Q: The target is a DUF1844 domain-containing protein from Flammeovirga: MDENMIAMQFANAINTTEDENQIAAMMQSAFAMLQGMNLPEENVKGIASKVAEFLVTVEVEEGSQPEKNKAKAVETLKLLIGA

The starting antibody Fv, numbered sequentially along its heavy (H:) and light (L:) chains, is: VH: QVQLVQSGAEVKKPGSSVKVSCKASGGRIRKLIIGWVRQAPGQGLEWVGSVAPRYDILNYARKFQGRVTITADKSSNIAYMELTSLRFEDTAVYYCARLRPIRDRRDPSRIYYVLDVWGQGTTVTVSS VL: QSALTQPPSASGSPGQSVTISCTGTYNDGRDRELVSWYQQHAGKVPKLMIFEDDKRASGVPDRFSGSKSGNTASLTVSGLQAEDEADYYCSSDVRLFKPAVFGGGTKLTVL

Computed backbone of the complex, before any changes:
Amino acid sequence: MDENMIAMQFANAINTTEDENQIAAMMQSAFAMLQGMNLPEENVKGIASKVAEFLVTVEVEEGSQPEKNKAKAVETLKLLIGA
Amino acid sequence: QVQLVQSGAEVKKPGSSVKVSCKASGGRIRKLIIGWVRQAPGQGLEWVGSVAPRYDILNYARKFQGRVTITADKSSNIAYMELTSLRFEDTAVYYCARLRPIRDRRDPSRIYYVLDVWGQGTTVTVSS
Amino acid sequence: QSALTQPPSASGSPGQSVTISCTGTYNDGRDRELVSWYQQHAGKVPKLMIFEDDKRASGVPDRFSGSKSGNTASLTVSGLQAEDEADYYCSSDVRLFKPAVFGGGTKLTVL
Repeated sequence: MDENMIAMQFANAINTTEDENQIAAMMQSAFAMLQGMNLPEENVKGIASKVAEFLVTVEVEEGSQPEKNKAKAVETLKLLIGA
Repeated sequence: QVQLVQSGAEVKKPGSSVKVSCKASGGRIRKLIIGWVRQAPGQGLEWVGSVAPRYDILNYARKFQGRVTITADKSSNIAYMELTSLRFEDTAVYYCARLRPIRDRRDPSRIYYVLDVWGQGTTVTVSS
Repeated sequence: QSALTQPPSASGSPGQSVTISCTGTYNDGRDRELVSWYQQHAGKVPKLMIFEDDKRASGVPDRFSGSKSGNTASLTVSGLQAEDEADYYCSSDVRLFKPAVFGGGTKLTVL
């Protein structure tokens, strides 16, 4: 499993979502699936951390849909990581 | 070009707190990631923590959890590091630095950071 | 747990080559470790010299080179000059959700 590639794909999906209110549910479903695959907790947190790093790295226009999506996504990711 | 200018030297008693500032110029702090590194006299560099202000992403070294608070004020363009319950061994120069994101050329799906711009350092002396 | 071990000192004469080692591993083992090198002259702030194991930062002379084999990264200073006298620190790759790790530092003396 390529954790970096998975994280990049999650970040891309977040950036293209049309409604930021879908982000929390989408991410909870995706990470629940990863946990259901019996990945160690550290690996799941590792993927979550990498998603957040991709989101922070990509510049987005202020007030844009991608910015709203990232704000919702980061809230969920911080809970997953315990940060 | 980004520059980081830190507050002046501080002398503190054990048990007190210190709050060091790091003002950014040449860039908006909300678009930066600020790390904090300290160096005790005659010693090496030690990670304290970081903040990505846009999303309030915080990273504290385990050694400092519970005693350190890192913040950023986007309106003044200043990041802060506050260390409480000071001990003699907290005597050090405290640096802020910009974390610049890099994509690994050998694996572009991988992101990591480097400390490429440093503040001038703030000497904190803890003495009775 | 991550620890980066450097020799406390190194020395060479002008014109010689000196290599400083940095040995250690990530605790989780999932990602390839990426090493950076920082130079600090006495009384000055650290300066990024090498990142991603072997890439020179902007403005760094090409007599500074990095390499990595297994769990050991190396900084080589060829054509040693007096101004290369400084402390050198390796670091692990910095991440947003994990603390960074620095080596203990190597004092390079130019004889």

A: All structures and effects on binding here are predicted, not measured.

Q: The first mutant changes H:arginine 103 to lysine and L:phenylalanine 97 to leucine. In the start, our reference, the arginine packs against target Phe54, and the phenylalanine against Ser49, Ala52, Ile81 and Ala83. What happens?

A: Predicted affinity falls sharply, and no reliable binding mode emerges. Leucine may be too small for that largely nonpolar patch, though either substitution could be responsible.

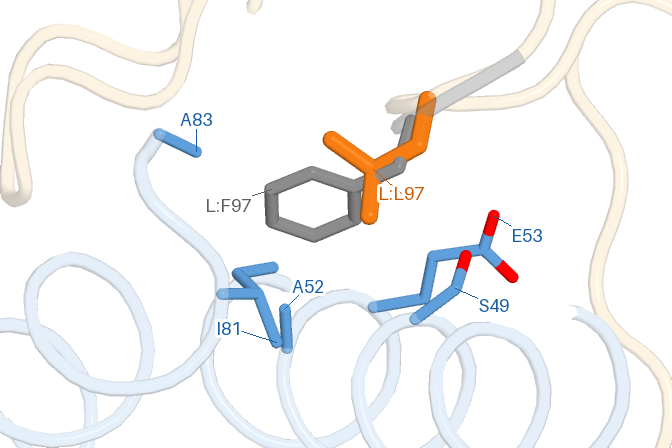
L:Phenylalanine 97 to leucine near target Ala52 and Ile81, with the old side chain gray, the new orange and the target blue. Throughout, dashed lines are the polar contacts of just the one model drawn; the text counts only contacts that most of the models share.

Q: What about L:phenylalanine 97 to leucine with L:leucine 96 to isoleucine? L:Leu96 touches target Glu53 and Val56, and its backbone hydrogen-bonds to Glu53.

A: This underperforms badly in silico, again without a dependable placement. These CDR-L3 positions may need particular shapes as well as hydrophobicity.

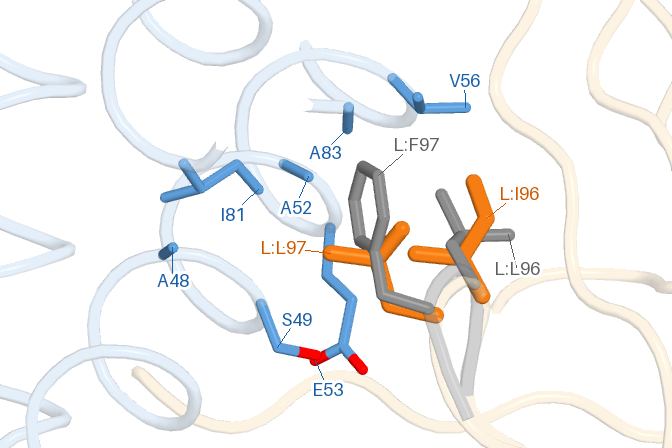
L:Phenylalanine 97 to leucine and L:leucine 96 to isoleucine near target Glu53, Val56 and Ile81.

Q: And H:arginine 100 to alanine with L:lysine 55 to leucine? Neither residue consistently touches the target.

A: The pair is computed to be favorable and becomes the reference. Neither new residue makes steady contact, and L:Arg95 loses its packing on target Glu53, so contacts don't explain the gain.

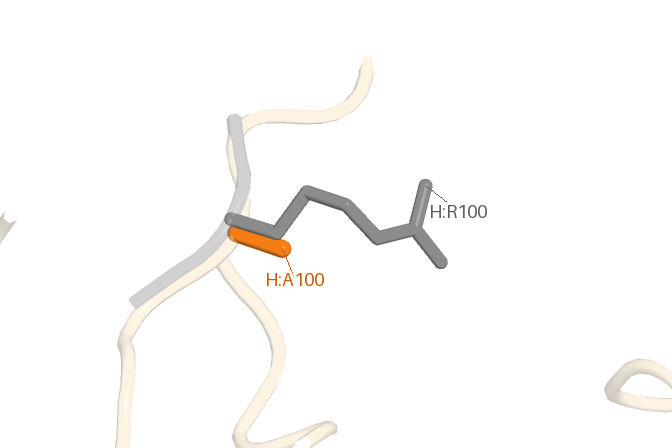
H:Arginine 100 to alanine, with no target residue close enough to show.

Q: Next are H:serine 109 to threonine and L:arginine 30 to glycine. The serine lies against target Asn4 and Met8; the arginine forms salt bridges with Glu3 and Glu42.

A: Predicted affinity rises, and both carry forward. The glycine gives up those bridges, while H:Thr109 hydrogen-bonds to target Asn4 and extends its packing to Ala7 and Phe54. H:Asp107 gains a salt bridge to Lys50, and H:Tyr55 a hydrogen bond to Lys70. Either substitution might have helped the loops settle.

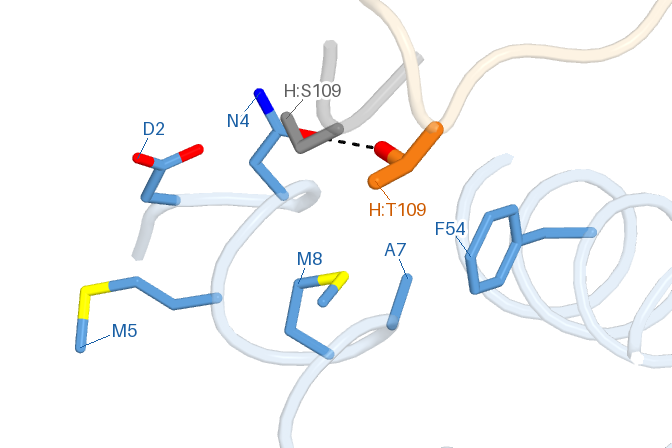
H:Serine 109 to threonine beside target Asn4, Ala7, Met8 and Phe54.

Q: Suppose we change H:threonine 109 to glutamate, along with H:proline 108 to glutamine, where the proline only grazes target Phe54?

A: The computed effect is strongly unfavorable. Glutamine still grazes Phe54, but glutamate loses the Asn4 hydrogen bond and Ala7 contact. A charge beside Met8 and Phe54 is probably costly, and losing proline may loosen CDR-H3.

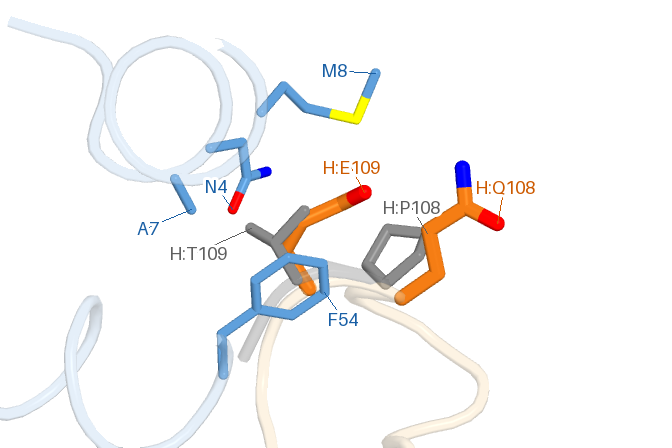
H:Threonine 109 to glutamate and H:proline 108 to glutamine near target Asn4, Met8 and Phe54.

Q: How about H:aspartate 107 to asparagine with L:leucine 96 to threonine? The aspartate bonds to target Asn4 and Lys50; the leucine holds Glu53.

A: It underperforms heavily in silico, with no trustworthy complex. Asparagine cannot form the salt bridge and threonine offers less nonpolar surface; either could matter.

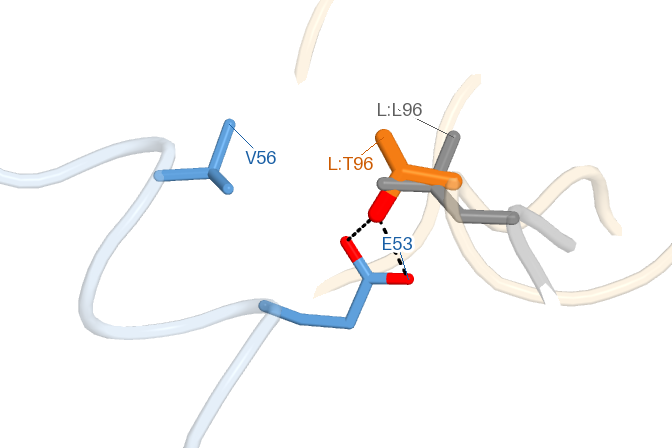
L:Leucine 96 to threonine beside target Glu53 and Val56.

Q: What does H:arginine 54 to glutamate do alone? The arginine pairs with target Glu67 but also sits near Lys70.

A: It outperforms the reference in silico and replaces it. Repulsion from Lys70 disappears, although the glutamate now faces like-charged Glu67. H:Arg28 gains a salt bridge to target Glu62, and H:Tyr55 packs on Ala71. Easing the local crowding of positive charge plausibly outweighs the lost bridge.

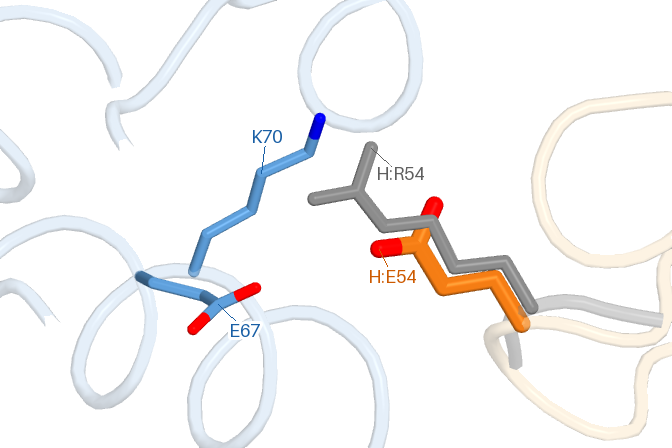
H:Arginine 54 to glutamate near target Glu67 and Lys70.

Q: Now take H:aspartate 56 to asparagine with L:phenylalanine 97 to leucine. The aspartate's backbone bonds to target Lys78, and the ring's contacts now include Glu53 and Lys78.

A: Predicted affinity falls. Asparagine keeps the backbone bond, but leucine retains only Ser49 and Glu53, adding a backbone bond to the latter. L:Arg95 also loses its Glu53 salt bridge. Lost ring coverage seems the likelier cause, though it isn't isolated.

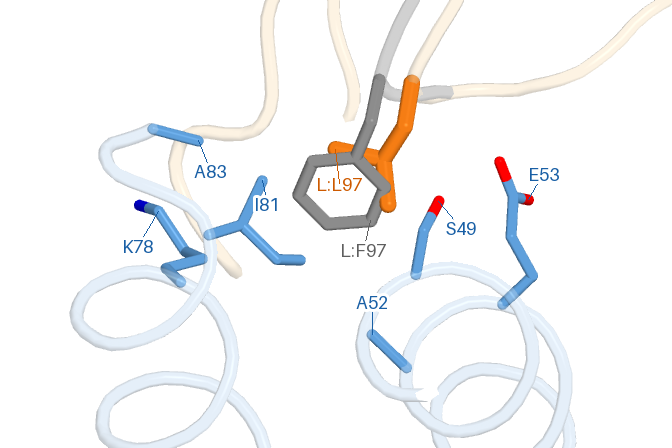
L:Phenylalanine 97 to leucine near target Ser49, Glu53, Lys78 and Ile81.

Q: And H:arginine 30 to lysine with H:aspartate 107 to glutamate? The arginine bridges to target Glu62 and Glu67; the aspartate now sits near Glu3.

A: Predicted affinity is essentially unchanged, so the reference stays. Lysine merely brushes Glu62, and glutamate remains near like-charged Glu3. Those bridges appear dispensable, perhaps because water competes for them.

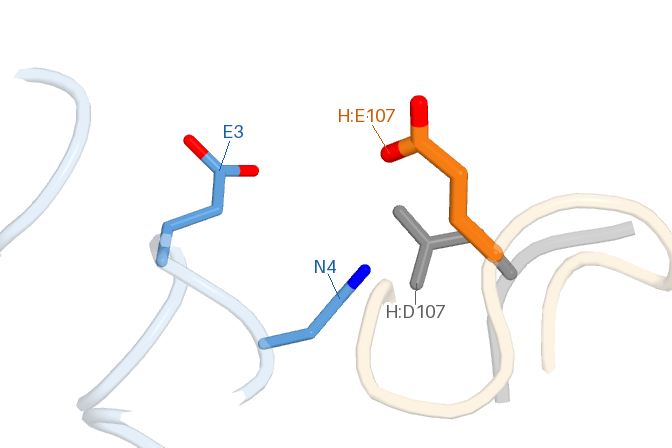
H:Aspartate 107 to glutamate near target Glu3 and Asn4.

Q: What of H:isoleucine 111 to tryptophan with L:phenylalanine 97 to lysine? The isoleucine rests on target Glu53, Phe54 and Thr57, the ring on the patch around Ile81.

A: This is computed to be highly unfavorable, and the antibody finds no convincing position. Tryptophan may be too bulky, while lysine would bring charge to a largely nonpolar patch beside target Lys78.

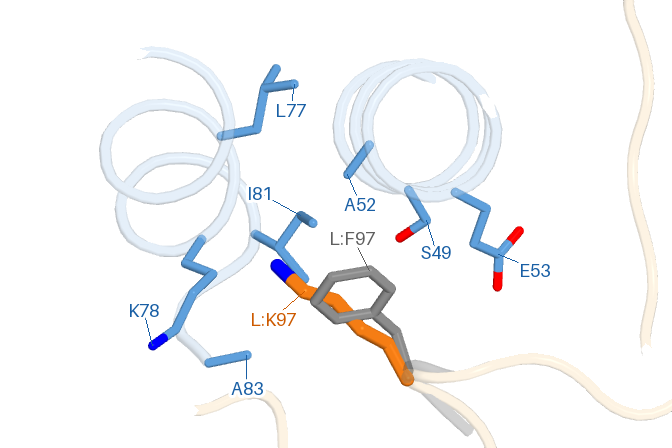
L:Phenylalanine 97 to lysine, overlaid on the reference's pose, near target Ala52, Lys78 and Ile81.

Q: Consider H:isoleucine 57 to leucine with L:arginine 95 to tyrosine. The isoleucine touches target Lys78; the arginine packs and forms a salt bridge with Glu53.

A: The mutant underperforms in silico. Both new residues keep the packing, but tyrosine cannot pair charges with Glu53, a likely cost. H:Tyr55 also loses its Val56 contact and backbone bond to Lys78.

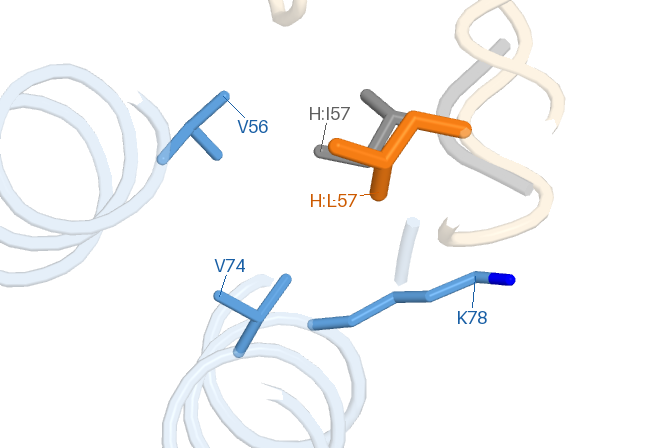
H:Isoleucine 57 to leucine near target Val56, Val74 and Lys78.

Q: What if those contacts with target Lys78 and Glu53 are varied through H:isoleucine 57 to valine and L:leucine 96 to phenylalanine?

A: Predicted affinity falls steeply. Valine hardly reaches Lys78; phenylalanine keeps the Glu53 contacts and adds Val56. H:Tyr55 loses packing on Lys70 and Ala71, suggesting that the resized side chains disturb its seating.

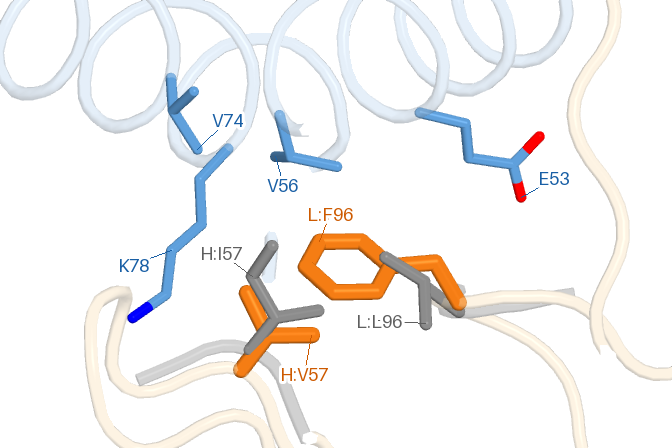
L:Leucine 96 to phenylalanine and H:isoleucine 57 to valine near target Glu53, Val56 and Lys78.

Q: And L:leucine 96 to methionine with L:phenylalanine 97 to tyrosine, which alters the residues lying on target Glu53 and the Ile81 patch?

A: It markedly underperforms in silico. Methionine touches Val56 but loses the backbone bond to Glu53, tyrosine loses Ala52, Lys78 and Ala83, and the L:Arg95 salt bridge breaks. CDR-L3 apparently fits too precisely for this conservative pair.

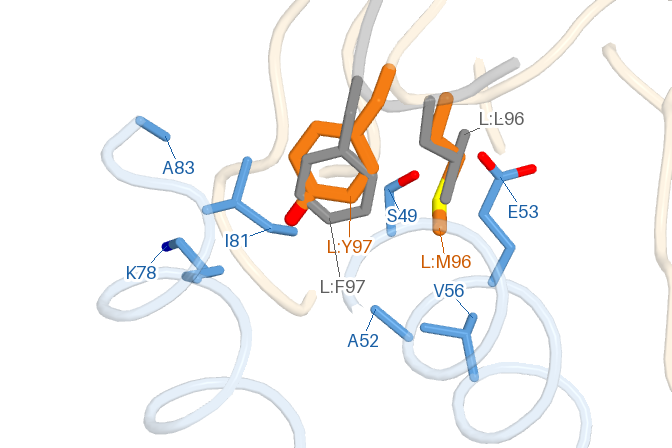
L:Phenylalanine 97 to tyrosine and L:leucine 96 to methionine near target Ala52, Glu53 and Ile81.

Q: How do H:tyrosine 55 to phenylalanine and H:threonine 109 to serine fare? The tyrosine covers target Val56, Lys70, Ala71 and Val74, bonding to Lys70 and Lys78. The threonine contacts Asn4, Ala7, Met8 and Phe54.

A: The computed effect is neutral, and the reference stands. Phenylalanine loses the Lys70 hydrogen bond and Ala71 contact; serine keeps only Asn4, including the bond. Neither tyrosine's hydroxyl nor threonine's methyl seems essential, so the earlier gain may owe more to L:Gly30.

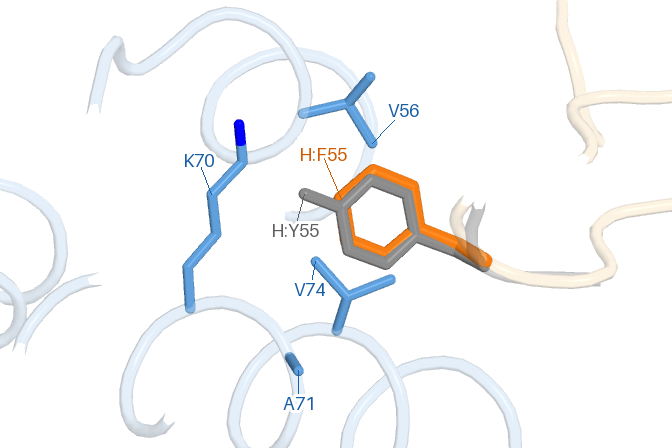
H:Tyrosine 55 to phenylalanine against target Val56, Lys70, Ala71 and Val74.

Q: What about H:arginine 103 to alanine with L:leucine 96 to arginine? The former now skims target Phe54 and Thr57, while the latter holds Glu53.

A: Predicted affinity drops severely, leaving no credible binding mode. Arginine may fit poorly beside target Val56, or H:Arg103 may support its own loop.

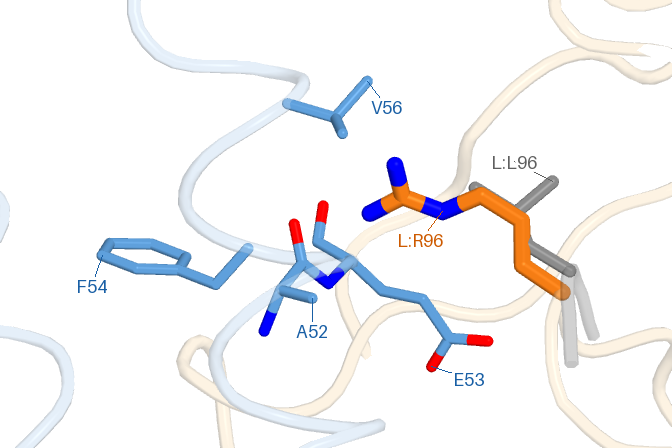
L:Leucine 96 to arginine, overlaid on the reference's pose, near target Glu53 and Val56.

Q: Which design is best overall?

A: The one combining H:arginine 100 to alanine, L:lysine 55 to leucine, H:serine 109 to threonine, L:arginine 30 to glycine and H:arginine 54 to glutamate. It far outperforms the start in silico, with a confidently predicted interface: VH: QVQLVQSGAEVKKPGSSVKVSCKASGGRIRKLIIGWVRQAPGQGLEWVGSVAPEYDILNYARKFQGRVTITADKSSNIAYMELTSLRFEDTAVYYCARLAPIRDRRDPTRIYYVLDVWGQGTTVTVSS VL: QSALTQPPSASGSPGQSVTISCTGTYNDGGDRELVSWYQQHAGKVPKLMIFEDDLRASGVPDRFSGSKSGNTASLTVSGLQAEDEADYYCSSDVRLFKPAVFGGGTKLTVL

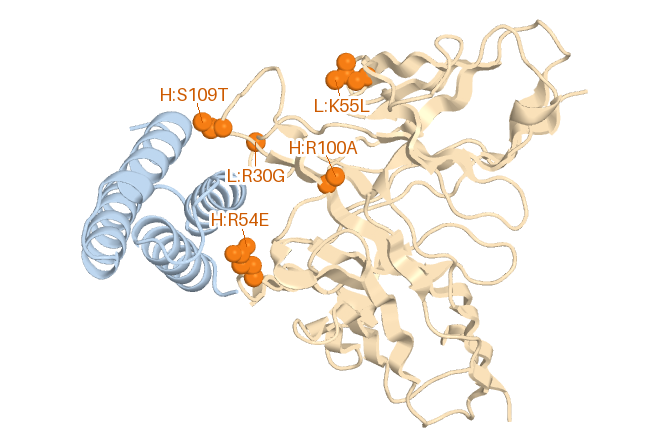
The final complex, with the target pale blue, the antibody pale orange and substituted side chains as orange spheres.

Q: What does this target want from a binder?

A: The predictions favor a close fit around target Glu53: L:Arg95 for the salt bridge, L:Leu96 for packing and a backbone bond, and L:Phe97 covering Ala52 and Ile81. They also favor an aromatic ring at H:55 against Val56 and Val74, isoleucines at H:57 and H:111 against Lys78 and Phe54 respectively, and a small hydroxyl-bearing residue at H:109 for Asn4. Glutamate is preferred over arginine at H:54, and every improvement removed an arginine, though peripheral charge did not always matter.

They argue against replacing L:Leu96, L:Phe97 or H:Arg103, adding bulk at H:111, or placing charge on the nonpolar patches, with the caveat that all these cautions come from paired substitutions.